The target was a STAS/SEC14 domain-containing protein from Lewinella sp. W8.

Target sequence: MIMLTILQADFRCIHYRVAGKVGSADIDLLFQTINPLYQRHGEVNLLSEVPRFRGYASLWAMIKVLRNEPTLLWKAHKYALVTDDQRLQRLFSLAARLLPRPAVKVFSLQQLNAAKNWLTSN

Starting minibinder sequence: NYAERQVARFKSVVDELIEELEGIKDRELARFLERELRFLTRLLERAARRGEKNFPFYEFYISGYVIFIIFIIYIILQNDDDDDDDDDD

The predicted pose of the binder on its target:
């Protein structure tokens, strides 16, 4: 089952979609995409589309997220979470309150285009 | 008074997280996570009282651990729901 897909990786904007269980290779792909853009531009905008998250395929995948998810939130200039999962929206919003940066927004799946517009606005 | 504002914000987030722990079925795990959150709160409070030279480094690392714990809480709560409904191969 394909779990994490990079749908678009523009200049400094990455749209990825999580549907199902996330494996270690999925996490590697995500950060291998993010890190060069961050190094080149000094910032990245992230659209995390999560129609269905079914946990992690292994403990190793969890450990990789552990080491990288706070860094991901730290590197982002704008971070949009697009999901209908109310628990994820709430917990992500709590995490965002701990960040010294910036613009974090949550959107429903029906609001995907609004999220894209927000990420490209100045 | 930057440090005091950040400690207050951090404590507010921790308080809400401790409420979320009530949803975890494994009560031993929930108590462990609560103890970790309270320990991190004390570390940040102590850093604020001692002096602000190193406070941003404490804030950075401690917030990172809490964000990790938030993610763990989410995964545990999702797994608890899946265990109720999913008896899979």
């Amino acid at each position: 089952m394909i779990m994490l897909t990079i749908l678009q990786a523009d200049f400094r904007c990455i749209h990825y979609r999580v549907a199902g269980k996330v494996g270690s290779a999925d996490i590697d792909l995500l950060f291998q995409t993010i890190n060069p853009l961050y190094q080149r531009h000094g910032e990245v905008n992230l659209l995390s589309e999560v129609p269905r998250f079914r946990g992690y395929a292994s403990l190793w995948a969890m450990i990789k997220v552990l080491r990288n998810e706070p860094t991901l939130l730290w590197k982002a200039h704008k971070y949009a979470l697009v999901t209908d999962d109310q628990r994820l929206q709430r917990l992500f919003s709590l995490a965002a309150r701990l960040l010294p940066r910036p613009a974090v927004k949550v959107f429903s799946l029906q609001q995907l285009n609004a999220a894209k517009n927000w990420l490209t606005s100045n | 008074n930057y440090a005091e504002r950040q400690v207050a914000r951090f404590k507010s987030v921790v308080d809400e997280l401790i409420e979320e722990l009530e949803g975890i079925k494994d009560r031993e795990l929930a108590r462990f996570l609560e103890r970790e959150l309270r320990f991190l709160t004390r570390l940040l409070e102590r850093a604020a009282r001692r002096g602000e030279k190193n406070f941003p480094f404490y804030e950075f690392y401690i917030s990172g651990y809490v964000i990790f714990i938030i993610f763990i809480i989410y995964i545990i709560l999702q797994n608890d729901d899946d265990d109720d409904d999913d008896d899979d191969d």

All structures and binding outcomes described here were predicted by computer, not measured.

The first mutant carried V13F, in the binder's first helix, where Val13 lay against target Leu94, Arg97 and Leu98. Its interface was predicted to bind far worse. No reliable bound arrangement emerged, so the cause was uncertain, though a phenyl ring may have been too bulky for the site.

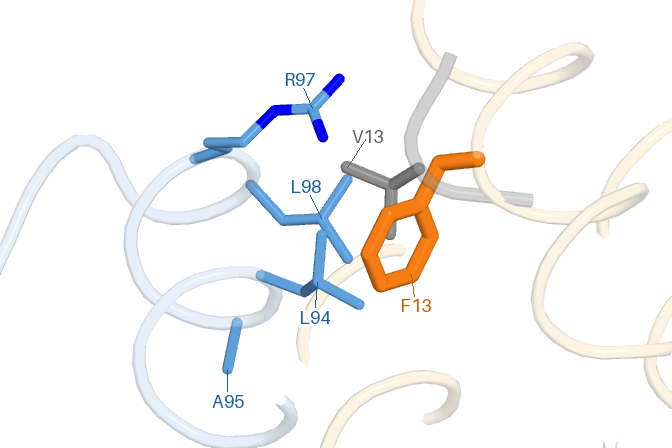
V13F beside target Leu94, Arg97 and Leu98, with the old side chain in gray, the new one in orange and target residues in blue. The close-ups each come from a single predicted structure, whose polar contacts are dashed; the text goes by what most predictions agree on, which may be fewer bonds.

G64M and Q78L were combined in the third helix. Gly64 had grazed target Pro70, and Gln78 had hydrogen-bonded to target Arg87. The pair rendered the binder neither more nor less potent in the prediction. Met64 rested on Pro70, and Leu78 on target Phe53 and Arg54, so added packing perhaps offset the lost hydrogen bond. Neither substitution was kept.

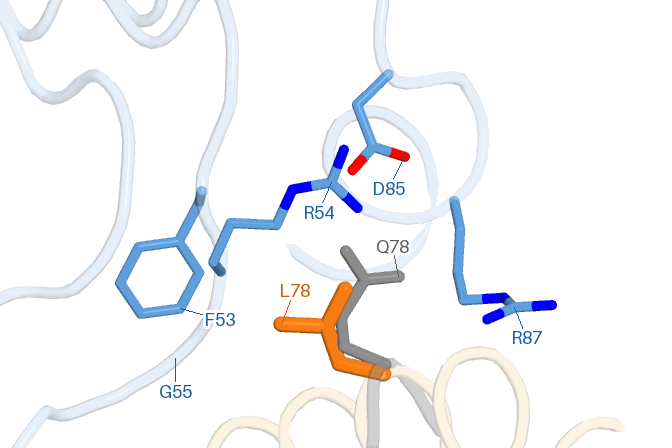
Q78L near target Phe53, Arg54 and Arg87.

The next mutant paired G64Y with Y74L. Binder Tyr74 had sat among target Phe53, Arg87, Leu88 and Leu91 while hydrogen-bonding to Asp85. Predicted binding outperformed that of the starting sequence, and this mutant became the working design. Tyr64 reached target Pro70, Thr71 and Trp74, while Leu74 kept the tyrosine's packing partners without its hydrogen bond. Either the added aromatic surface or the smaller side chain at 74 could have helped.

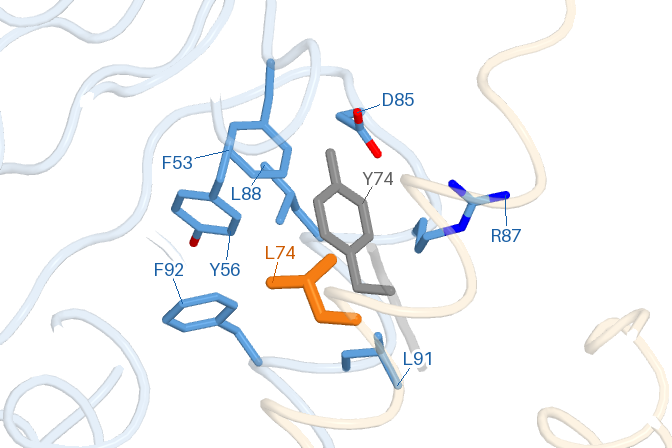
Y74L among target Phe53, Asp85, Arg87, Leu88 and Leu91.

F71H and I73T followed. Binder Phe71 had nestled against target Glu69, Pro70, Leu73 and Phe92, whereas Ile73 only brushed Leu91. The modelled interface bound worse. His71 touched target Leu66 and hydrogen-bonded to Glu69, and Thr73 made no lasting contact. A polar ring was probably a poor exchange for phenylalanine in this largely nonpolar patch, although I73T may have contributed.

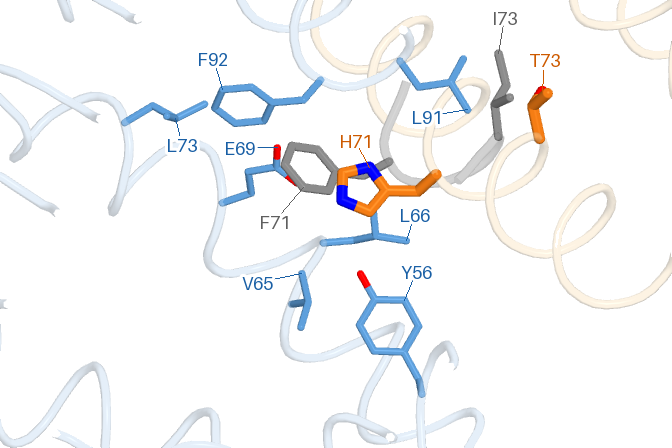
F71H and I73T with target Leu66, Glu69, Leu73, Leu91 and Phe92.

F60Y added a hydroxyl to a binder ring that leaned on target Trp74. It left predicted potency essentially unchanged and was not adopted. Tyr60 made only glancing contact with Trp74, suggesting that little depended on this packing.

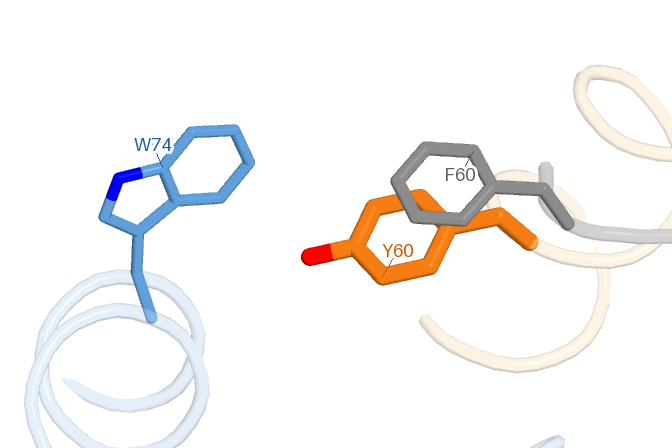
F60Y next to target Trp74.

T41K altered the second helix, where Thr41 had no persistent contact with the target. This mutant's computed binding underperformed the working design. Lys41 made no such contact either, yet binder Leu74 lost its packing with target Phe53 and Arg87. Any effect was presumably indirect, and the contacts did not reveal its cause.

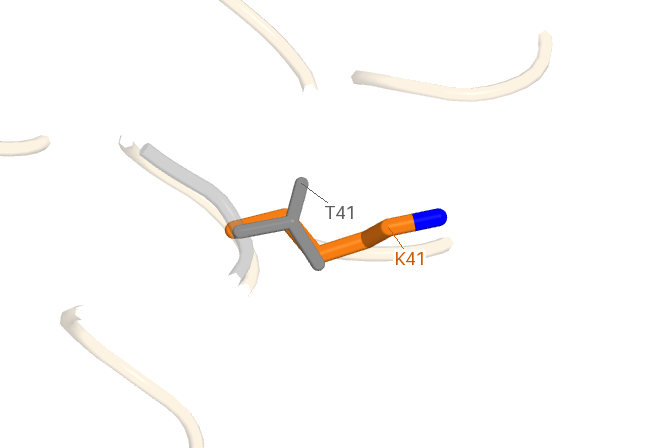
T41K, with no target residue near enough to be shown.

I70Y was tested together with Q78V. Binder Ile70 had fitted against target Leu91, Leu94 and Ala95, and Gln78 had contacted Phe53, Arg54 and Gly55 besides hydrogen-bonding to Arg87. The interface was predicted to bind far worse. Tyr70 missed Ala95, Val78 touched only Arg87, and the binder shifted, breaking the salt bridge from its Glu16 to target Arg90. The large ring may have displaced the helix, but the two substitutions could not be separated.

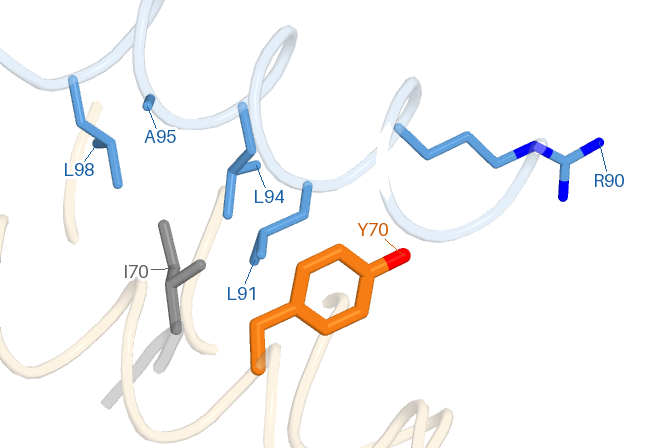
I70Y against target Leu91, Leu94 and Ala95.

Another mutant joined S12Y, which replaced a serine hydrogen-bonded to target Arg97, with I70L. These rendered the binder less potent in the prediction. Tyr12 merely packed on Arg97, and binder Glu16 lost its salt bridge to that arginine. Leu70 retained target Leu91 and Ala95 but not Leu94. Either the weakened polar network or leucine's different branching could have been responsible.

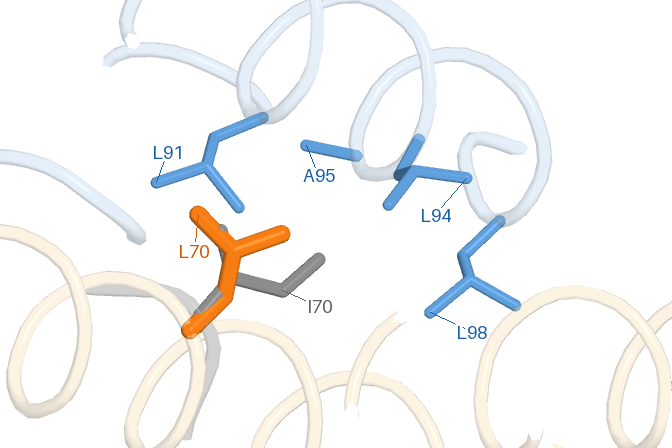
I70L beside target Leu91, Leu94 and Ala95.

I70H then changed the same isoleucine on its own. Predicted binding fell far short of the working design. Like tyrosine, histidine touched target Leu91 and Leu94 but not Ala95, and the binder again shifted, losing its hold on Arg90 through Glu16 and on Arg97 through Ser12. Taken together, the substitutions at 70 suggested a nonpolar site well matched to isoleucine's shape.

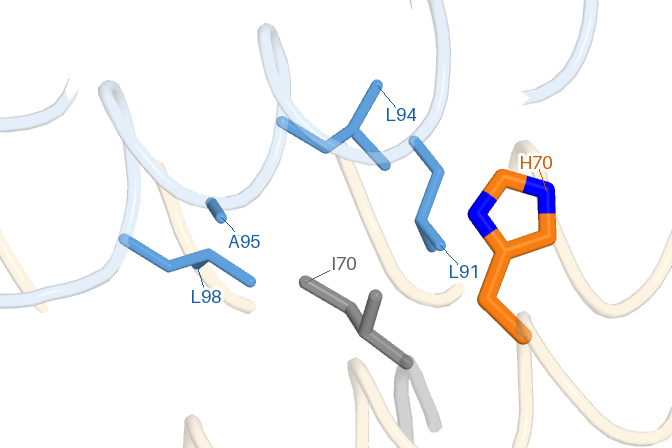
I70H facing target Leu91, Leu94 and Ala95.

F68R replaced a binder phenylalanine that lay on target Leu66. The modelled interface bound better, and the mutant became the working design. Arg68 hydrogen-bonded to the backbone of that leucine, while binder Tyr64 lost its packing on target Thr71. A long, flexible hydrogen-bond donor apparently suited an available backbone carbonyl better than a ring did.

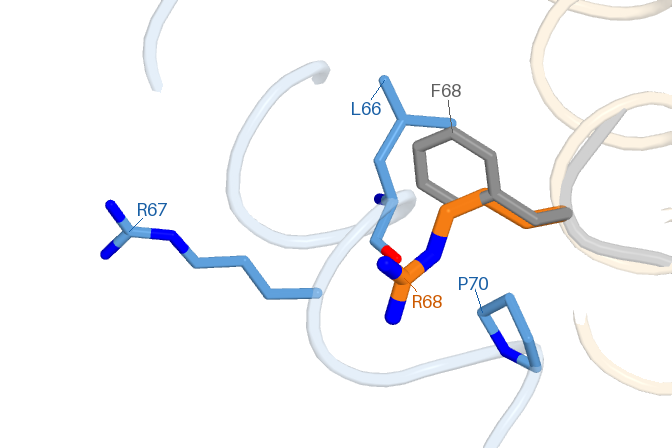
F68R near target Leu66, Arg67 and Pro70.

V66L and D88N came next. Binder Val66 had touched target Leu98, while Asp88, in the acidic tail, had no stable partner on the target. The pair raised predicted potency, and both were carried forward. The binder's new Leu66 still met Leu98, its Ser63 now did so too, and Asn88 remained unengaged. Fuller packing around Leu98 was a plausible reason, though removing a negative charge might also have mattered.

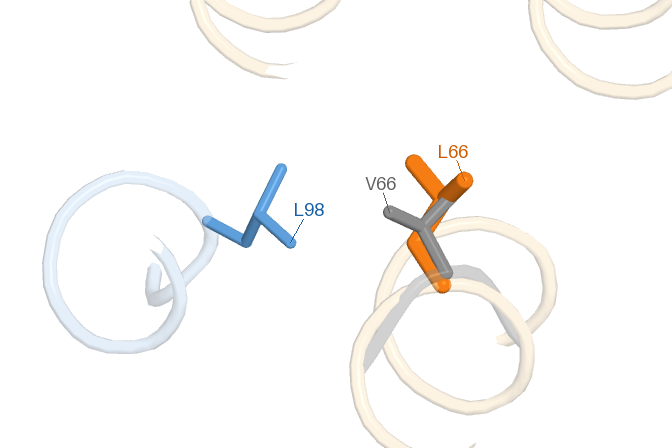
V66L alongside target Leu98.

L17M changed a first-helix leucine that rested on target Leu94. Computed binding underperformed the working design by a wide margin. Met17 scarcely reached Leu94, the binder moved, and its Arg9 lost a hydrogen bond to the backbone of target Arg97. Branched leucine probably braced this helix better than slender, flexible methionine.

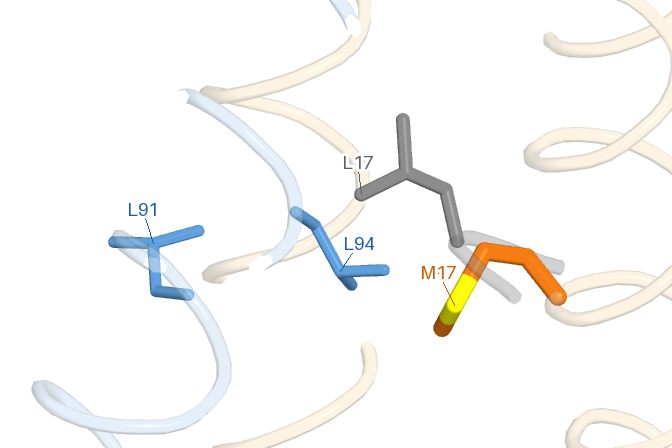
L17M near target Leu91 and Leu94.

L74Y restored the original tyrosine where binder Leu74 contacted target Phe53, Arg87, Leu88 and Leu91. The interface was predicted to bind far worse. Tyr74 met the same residues, without its earlier hydrogen bond to Asp85, and binder Phe71 lost touch with target Pro70. The pocket seemed to prefer the smaller, wholly nonpolar side chain, implying that Y74L had contributed to the earlier gain.

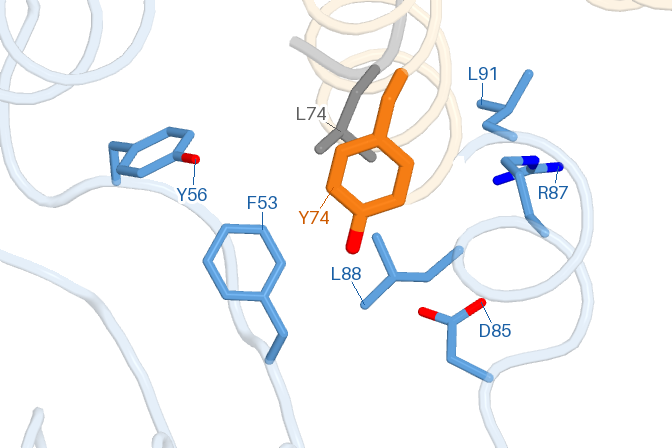
L74Y amid target Phe53, Arg87, Leu88 and Leu91.

R9I removed the binder arginine that hydrogen-bonded to the backbone of target Arg97. It rendered the binder far less potent in the prediction. Ile9 packed against Arg97, but its side chain could donate no hydrogen bond, and neighboring Phe10 parted from target Leu98. The arginine had likely anchored this end of the helix.

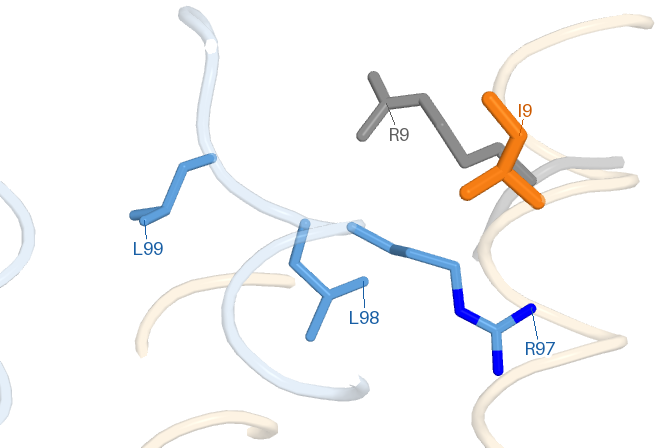
R9I beside target Arg97, Leu98 and Leu99.

D86A neutralized a tail aspartate that had no consistent contact with the target. Predicted binding paralleled the working design, which was retained. Ala86 was equally uninvolved, suggesting that this charge mattered little.

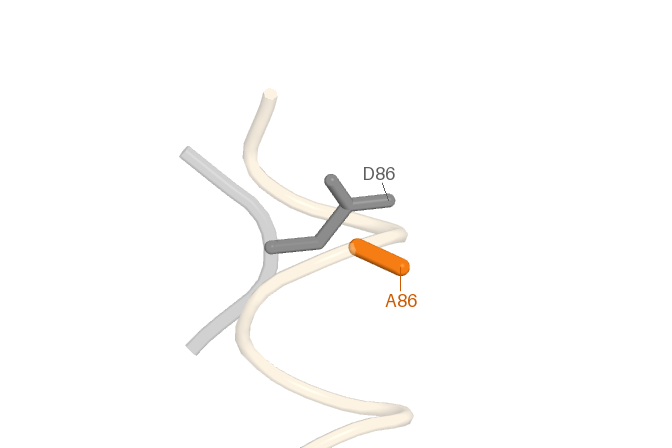
D86A, with no target residue close enough to appear.

F60Y was tried again in the updated working design, where Phe60 still lay on target Trp74. The modelled interface bound about the same, and the substitution was set aside. This time Tyr60 preserved the packing, so the position apparently tolerated either ring.

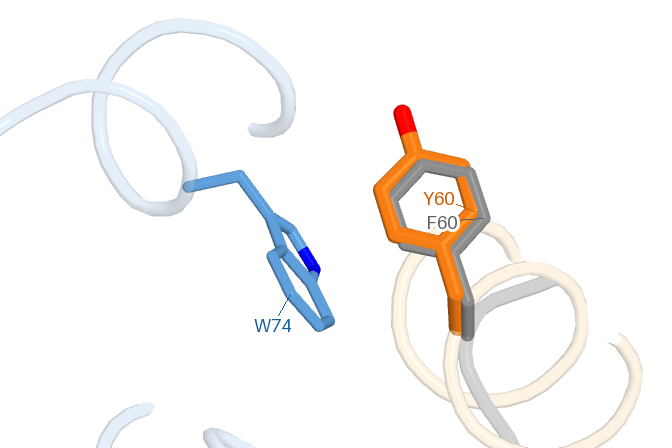
F60Y against target Trp74.

The best design overall carried G64Y, V66L, F68R, Y74L and D88N. It was predicted to bind far better than the starting sequence, through a confidently modelled interface.

Final sequence: NYAERQVARFKSVVDELIEELEGIKDRELARFLERELRFLTRLLERAARRGEKNFPFYEFYISYYLIRIIFIILIILQNDDDDDDDDND

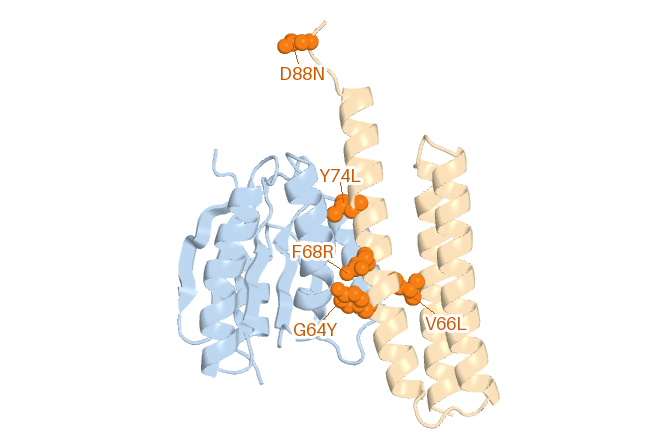
The final complex, with the target in pale blue, the binder in pale orange and the side chains that differ from the start as orange spheres.

The predictions favored a binder that covered the target's nonpolar surface from Leu88 to Leu98 with aliphatic side chains: valine at binder position 13, leucine at 17 and 74, and isoleucine at 70. Leucine at 66 and tyrosine at 64 extended this coverage to target Leu98 and Pro70, respectively, though neither was tested alone. Phenylalanine appeared preferable to histidine at 71, and either phenylalanine or tyrosine served at 60.

Around this core, the predictions favored arginines at binder positions 9 and 68, hydrogen-bonding to the target backbone at Arg97 and Leu66. Binder Glu16, Glu19, Glu20 and Asp81, which were never varied, supplied salt bridges to the target's arginines at 87, 90 and 97, while Ser12 and Gln78 added hydrogen bonds. The substitutions to avoid, by these predictions, were rings at 13, 70 or 74, methionine at 17, isoleucine at 9 and, for reasons that remained unclear, lysine at 41.